A surface made largely of loop poses a mixed chemical problem: exposed backbone groups and acidic side chains lie beside greasy patches, and a binder must cover the grease without stranding the polar groups. The target here, a bacterial OB domain-containing protein, offers such a surface to a helical minibinder of 94 residues. Every structure and binding effect described here is computed rather than measured.

Target sequence: MKRNRISVGELNHHLGDSIFVEGLVYEIKDHGGILVIDLYDESGYVKAIIGPDSVYSHKTVGEIKKGFHIGVHGKVKTAPHSTFDVENENGNIEVDVEKMIIFGKKDKKMI

Starting binder sequence: DEEQERFVEGLLNQFYRRLQSLLRQLKRRLRRMPASRAERLRKRLIKLLTRLLKKAMEVLEEAAERGGSREEIRRLYRKAMREVNREYQRLVSQ

In silico complex, binder last:
Amino acid sequence: MKRNRISVGELNHHLGDSIFVEGLVYEIKDHGGILVIDLYDESGYVKAIIGPDSVYSHKTVGEIKKGFHIGVHGKVKTAPHSTFDVENENGNIEVDVEKMIIFGKKDKKMI
Amino acid sequence: DEEQERFVEGLLNQFYRRLQSLLRQLKRRLRRMPASRAERLRKRLIKLLTRLLKKAMEVLEEAAERGGSREEIRRLYRKAMREVNREYQRLVSQ
Repeated sequence: MKRNRISVGELNHHLGDSIFVEGLVYEIKDHGGILVIDLYDESGYVKAIIGPDSVYSHKTVGEIKKGFHIGVHGKVKTAPHSTFDVENENGNIEVDVEKMIIFGKKDKKMI
Repeated sequence: DEEQERFVEGLLNQFYRRLQSLLRQLKRRLRRMPASRAERLRKRLIKLLTRLLKKAMEVLEEAAERGGSREEIRRLYRKAMREVNREYQRLVSQ
């Protein structure tokens, strides 16, 4: 089955859809067992959320750091209203992560 | 209820997309201004849109909490949208 790749900037048109998106990791934060990955490409950035009940625990995500190239399969959902960020085109949405693929560090793949 | 919450969520997402459309419209104009003036106008627009978004959320969520009809909530949404359009035009006309 061929993955349907969507650019990060297009994600706000896919609210409610299950999608696959690739990008670079800008930042990873832990909010009480909820992991938030800031994922970006040339078209924008989005928050990818790994919940506390995910098979992707802190141990699994601990292998990812800034600059890694990853792919995320997940559902685009509305972010909590209090977190909406007008400065980000994707500031009203987030990706609820179901599966993740780690492609490695971007810089090493430029050889 | 659940259905009402989804209705308000849909309107807030529509509202958000309109705010993003206004920001995209302004960005092209800012590229033709002196950098300091462009930055001041961008900051003013971000502040304005953030305030109007918060106001719209409060108004729509409160109406849903008190059991307002979908017709009433749509009317409040349209009022909020008219305010966004007025305030944007006022800002870009300066």

The site comprises the target's Thr78 on a strand, His81 on a helix, and loop residues from Phe84 to Asn92, with Leu15 nearby. The binder meets it with its first and second helices. Each variant is made from the running best and compared with it.

Changing Thr50 to Lys, on the binder's second helix, raises predicted binding. The threonine only grazes the target's Val86, whereas the lysine packs against it and forms a salt bridge with the target's Glu87. A long carbon chain ending in a positive charge seems well suited to a greasy residue with an acidic neighbor. Although the binder's Met57 loses contact with the target's Phe84, Lys50 is carried forward.

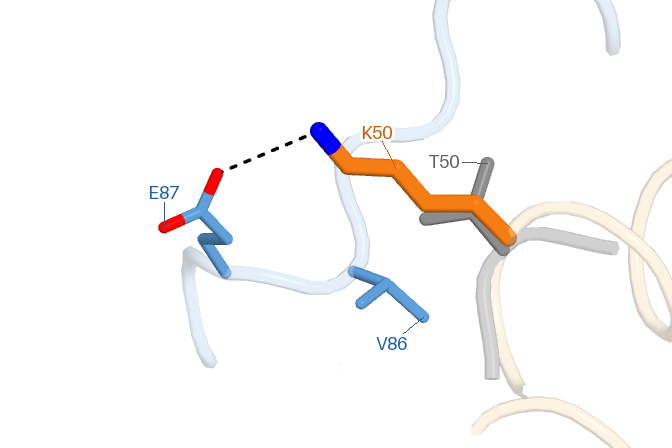
Thr50 to Lys beside Val86 and Glu87, with the old side chain in gray, the new one in orange and target residues in blue. In every panel, a dashed line is a polar contact in that particular model; some don't hold up in repeat predictions, and the text doesn't count them.

The predicted outcome for Tyr16 to Asn, on the first helix, is a large loss against the running best. The tyrosine lies against the target's Phe84, Asp85, Val86, Gly91 and Asn92, and hydrogen bonds to the backbone of Asp85, Asn88 and Gly91. With asparagine, no reliable bound arrangement emerges. A small amide probably cannot cover so much loop.

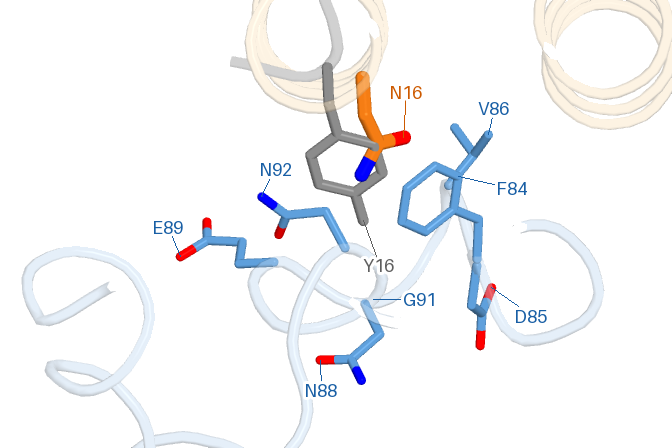
Tyr16 to Asn, with the target loop from Phe84 to Asn92.

The Leu53 to Ser variant is expected to bind far less strongly. From the second helix, the leucine packs against the target's Phe84, while the serine variant cannot be placed with confidence. A small polar side chain is presumably a poor partner for that nonpolar ring.

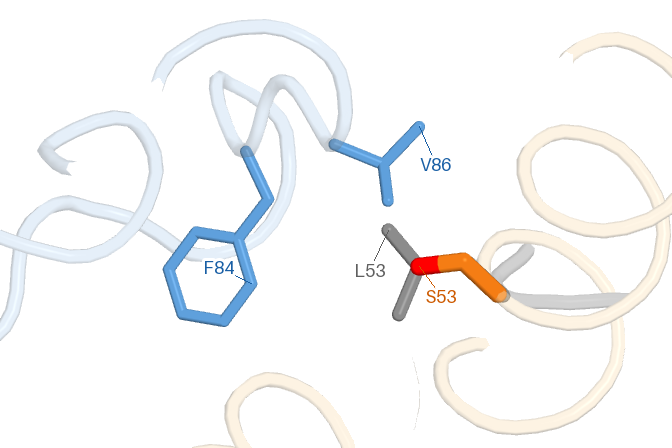
Leu53 to Ser, near the target's Phe84 and Val86.

For Asn13 to Leu, the computed consequence for complex formation is a large loss. This first-helix asparagine hydrogen bonds to the target's Thr78 and Asn92. Leucine is similar in size but has no polar side-chain groups, which may explain why the modeled complex becomes uncertain.

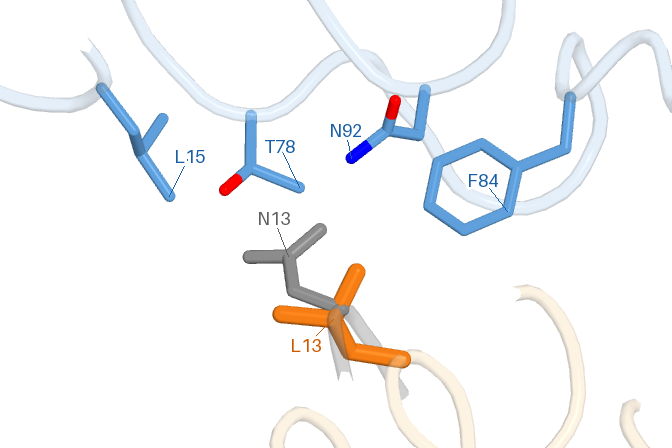
Asn13 to Leu, among the target's Leu15, Thr78, Phe84 and Asn92.

Asn13 to Gln makes predicted binding much weaker. Glutamine keeps the amide that serves the target's Thr78 and Asn92 but carries it one carbon farther out, and no trustworthy pose results. The position appears sensitive to reach as well as polarity.

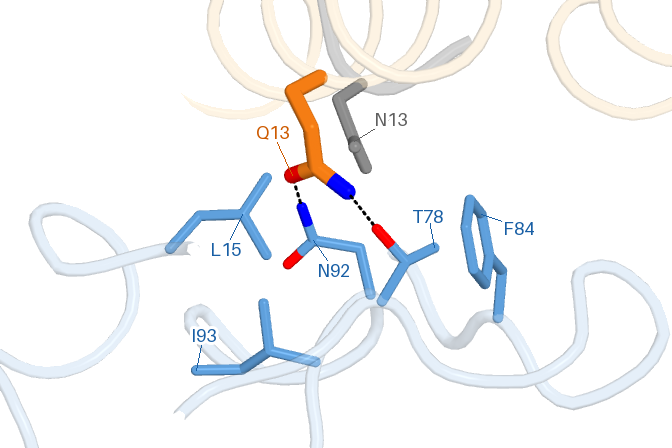
Asn13 to Gln, with the target's Thr78, Asn92 and their neighbors.

Modeling suggests that with Asn13 to Val the binder loses much of its affinity. Valine packs against the target's Phe84 but gives up the hydrogen bonds to Thr78 and Asn92, and the binder's Leu23 loses touch with the target's Val86. The new nonpolar contact seems a poor trade for the polar ones.

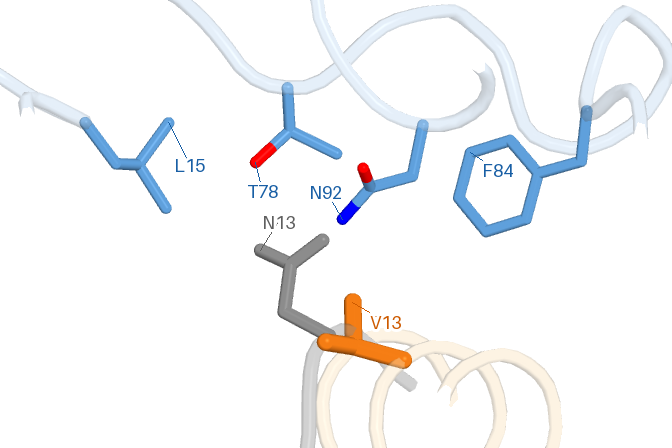
Asn13 to Val, near the target's Thr78, Phe84 and Asn92.

Here Leu12 to Tyr sharply lowers predicted binding. The leucine, on the first helix, rests against the target's His81, and the tyrosine variant finds no convincing placement. Its longer, rigid ring may not fit the available space.

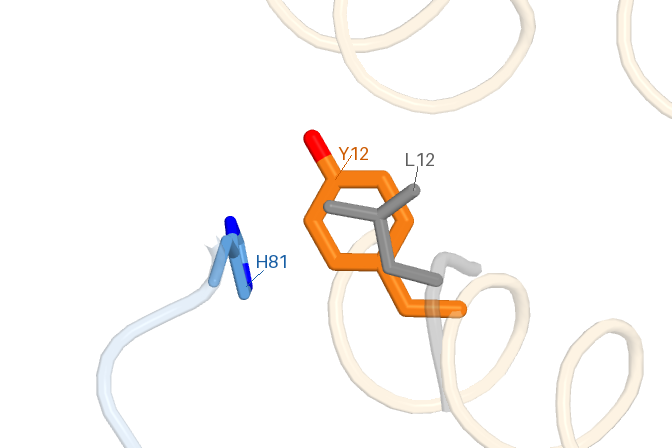
Leu12 to Tyr, beside the target's His81.

Against the running best, the computed outcome for Leu53 to Trp is a heavy loss. Tryptophan keeps leucine's contact with the target's Phe84 and adds His81 and Asn92, but the binder shifts. Its Arg6 and Glu9 pick up the target's Gly16 and Leu15 respectively, while Glu9 leaves Thr78 and Leu12 leaves His81. The bulky ring seems to lever the binder out of position, so added local contacts need not mean a better interface.

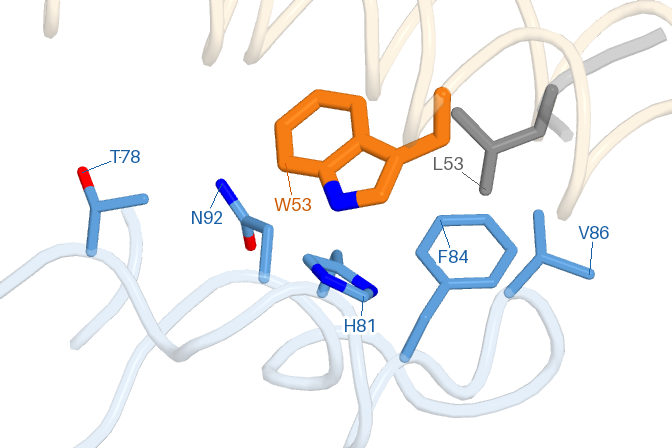
Leu53 to Trp, with the target's His81, Phe84, Asn92 and nearby residues.

The Leu19 to Ile variant is predicted to bind about as strongly as the running best. Either side chain packs against the target's Val86 from the first helix. Elsewhere, the binder's Met57 regains the target's Phe84, while its Leu23 and Leu49 lose Val86. These adjustments may roughly cancel, and Leu19 stays.

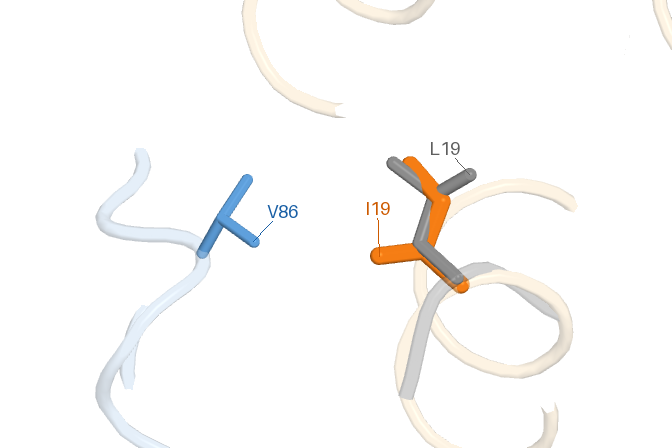
Leu19 to Ile, next to the target's Val86.

Lys50 to Trp carries a large predicted penalty for complex formation. Lysine both packs on the target's Val86 and pairs with Glu87, whereas tryptophan leaves the binder's position unresolved. The ring has no charge to offer the glutamate and may be too broad for the space.

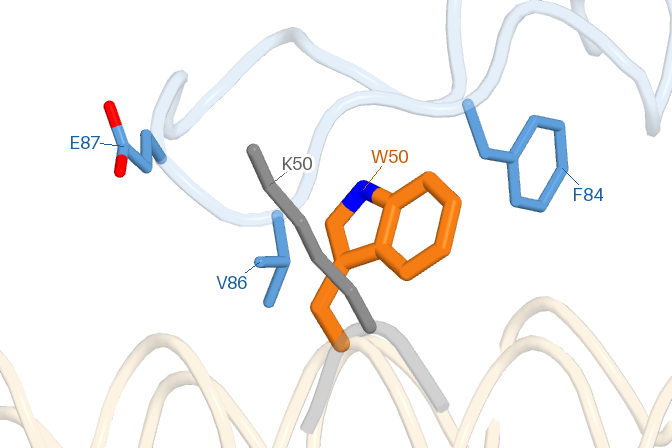
Lys50 to Trp, near the target's Phe84, Val86 and Glu87.

Glu9 to Met makes computed binding far weaker. The glutamate, early in the first helix, packs against the target's Thr78 and hydrogen bonds to it. Methionine keeps the packing and reaches His81, but the hydrogen bond is gone, as is the contact between the binder's Tyr16 and the target's Phe84. The threonine appears to need a polar partner here.

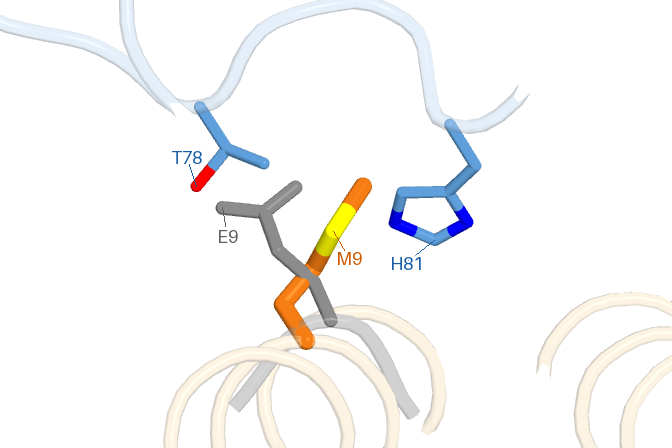
Glu9 to Met, with the target's Thr78 and His81.

In the model, Glu61 to His costs the binder a great deal of affinity. On the second helix, the glutamate hydrogen bonds to the target's His81, while histidine merely packs against it. A carboxylate, which readily accepts a hydrogen bond from a histidine ring, is probably the better match.

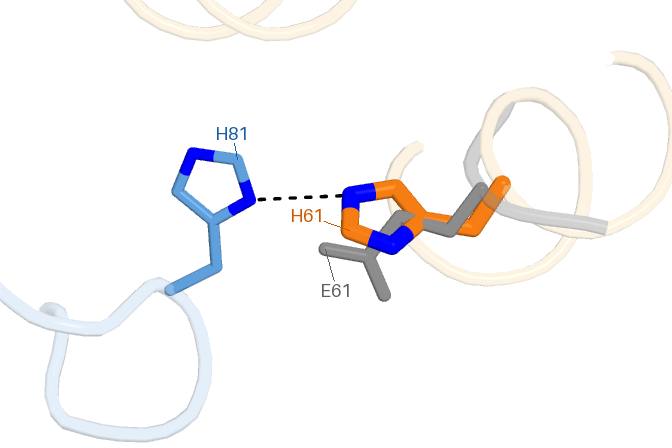
Glu61 to His, facing the target's His81.

Here Gln20 to Ala lowers predicted binding. From the first helix, glutamine hydrogen bonds to the backbone of the target's Val86 and packs on Glu89, which alanine hardly reaches. The binder's Arg24 gains packing on Glu89, but its Leu23 loses Val86. The missing backbone hydrogen bond is a likely cause.

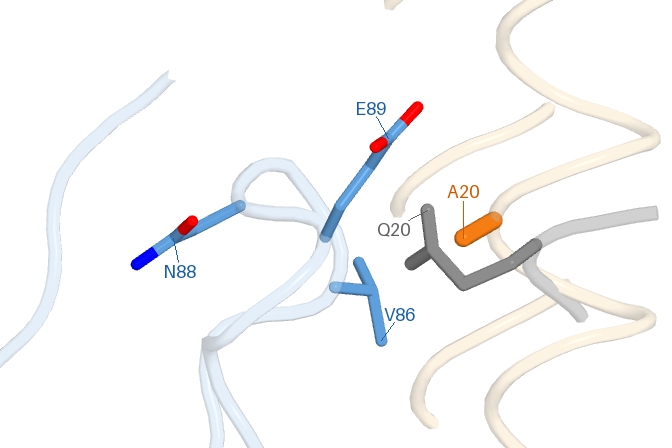
Gln20 to Ala, beside the target's Val86, Asn88 and Glu89.

The modeled outcome for Leu12 to Gly is a loss relative to the running best, though a smaller one than with tyrosine. Leucine's packing on the target's His81 dwindles to a faint touch on His81 and Phe84, and the binder's Glu61 now packs on His81. Glycine also tends to destabilize helices. Together, the variants here suggest that a medium-sized side chain fits best.

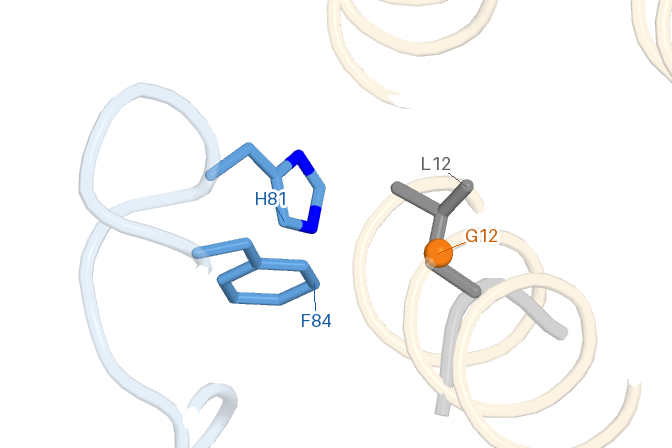
Leu12 to Gly, near the target's His81 and Phe84.

The Leu23 to Lys variant is expected to bind more strongly. Leucine, on the first helix, packs against the target's Val86, while lysine hydrogen bonds to the backbone of Val86 and Glu87. Loops often leave carbonyl oxygens exposed, and an amino group on a flexible chain is plausibly well placed to satisfy them. Lys23 joins Lys50 in the running best.

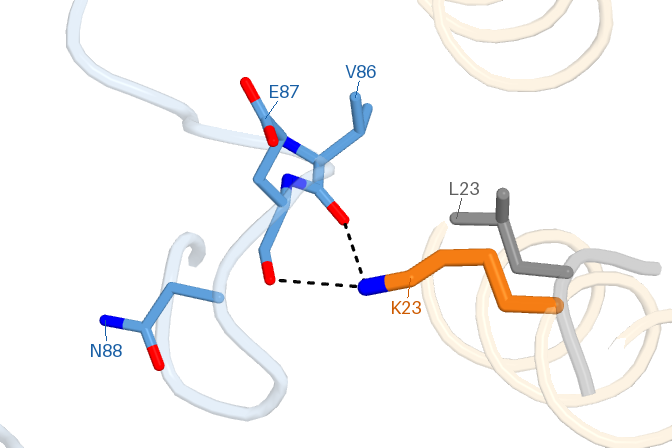
Leu23 to Lys, with the target's Val86, Glu87 and Asn88.

For Tyr16 to Phe, the predicted effect on complex formation is a gain. The ring still packs against the target's Phe84, Asp85, Val86, Gly91 and Asn92, but the backbone hydrogen bonds disappear with the hydroxyl. The contacts alone do not explain the improvement. Perhaps those bonds did not repay the cost of taking the hydroxyl out of water. Phe16 is carried forward.

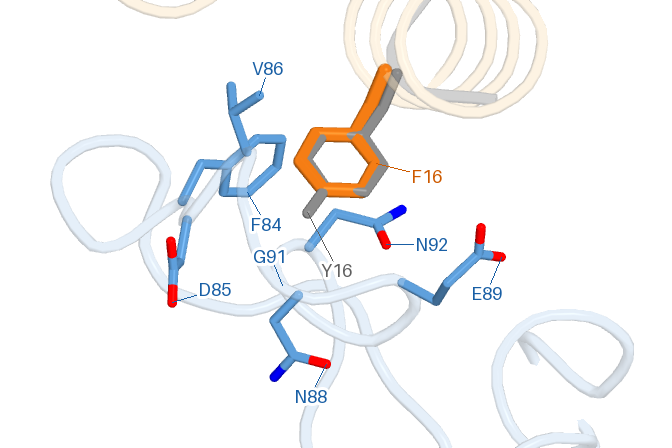
Tyr16 to Phe, against the target loop from Phe84 to Asn92.

Asn13 to Gln, now in a binder carrying Lys23 and Phe16, makes predicted binding weaker, though less drastically than before. This time glutamine keeps the hydrogen bonds to the target's Thr78 and Asn92 and adds packing on Leu15 and Asn92. The contacts give no clear reason for the loss, although the longer chain may have to strain to make the same bonds.

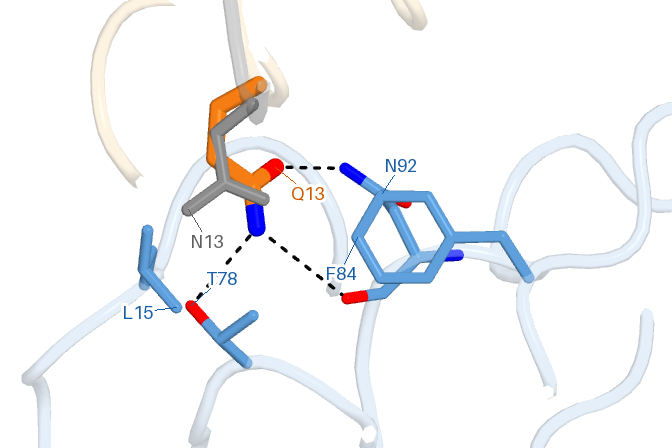
Asn13 to Gln, among the target's Leu15, Thr78, Phe84 and Asn92.

Modeling indicates that Phe16 to Arg strips away much of the binder's affinity. Phenylalanine spreads over the target loop between Phe84 and Asn92, while arginine yields no dependable complex. Despite the acidic residues nearby, this position seems to call for an aromatic ring, which both arginine and asparagine lack.

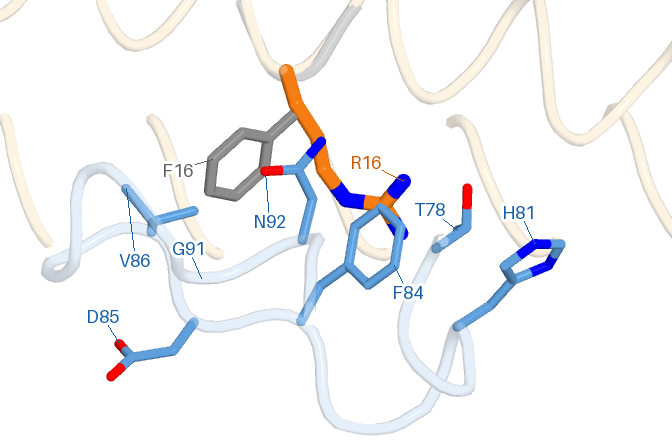
Phe16 to Arg, with the variant laid onto the earlier design's pose near the target's Phe84, Asp85, Val86, Gly91 and Asn92.

Here Lys23 to Tyr lowers computed binding. Lysine's hydrogen bonds to the backbone of the target's Val86 and Glu87 give way to glancing contact with those residues. The stiff ring presumably cannot bring its hydroxyl to where the amino group sat, so Lys23 stays.

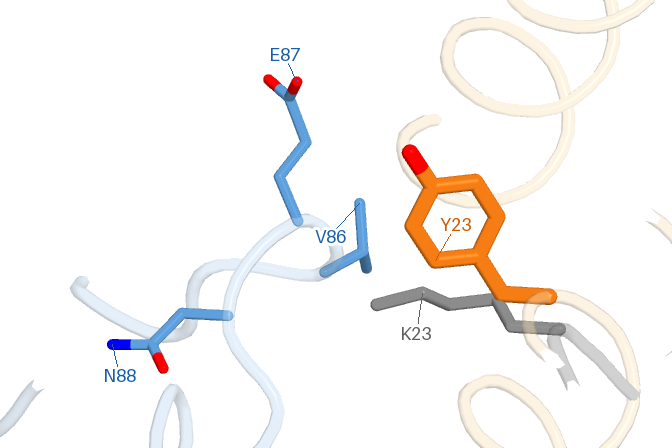
Lys23 to Tyr, near the target's Val86, Glu87 and Asn88.

The best design overall combines Thr50 to Lys, Leu23 to Lys and Tyr16 to Phe. It is predicted to bind far better than the starting binder, with a confidently modeled interface.

Final binder sequence: DEEQERFVEGLLNQFFRRLQSLKRQLKRRLRRMPASRAERLRKRLIKLLKRLLKKAMEVLEEAAERGGSREEIRRLYRKAMREVNREYQRLVSQ

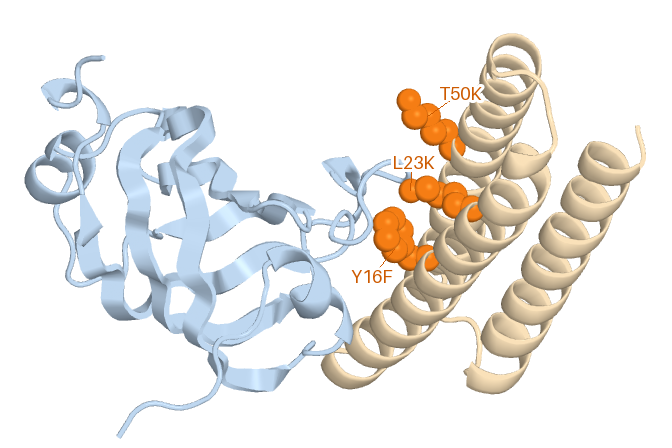
The whole final complex, with the target in pale blue, the binder in pale orange and the side chains that differ from the start as orange spheres.

For this target, the predictions favor a closely fitted nonpolar center with well-placed polar groups around it. Binder position 16 wants an aromatic ring against the loop, with phenylalanine preferred to tyrosine. Medium-sized leucines suit positions 12 and 53, against the target's His81 and Phe84, while position 19 accepts leucine or isoleucine beside Val86.

Toward one end of the site, the favored binder residues are Glu9 for the target's Thr78, the short amide of Asn13 for Thr78 and Asn92, and Glu61 for His81. Along the acidic loop, they are Gln20 and Lys23 for backbone hydrogen bonds and Lys50 for both Val86 and Glu87. The predictions argue against bulky rings at binder positions 12, 23, 50 and 53, against shrinking the side chains at 12, 20 and 53, against replacing the ring at 16 with a polar or charged chain, and against trading hydrogen bonds for packing at 9, 13 and 61.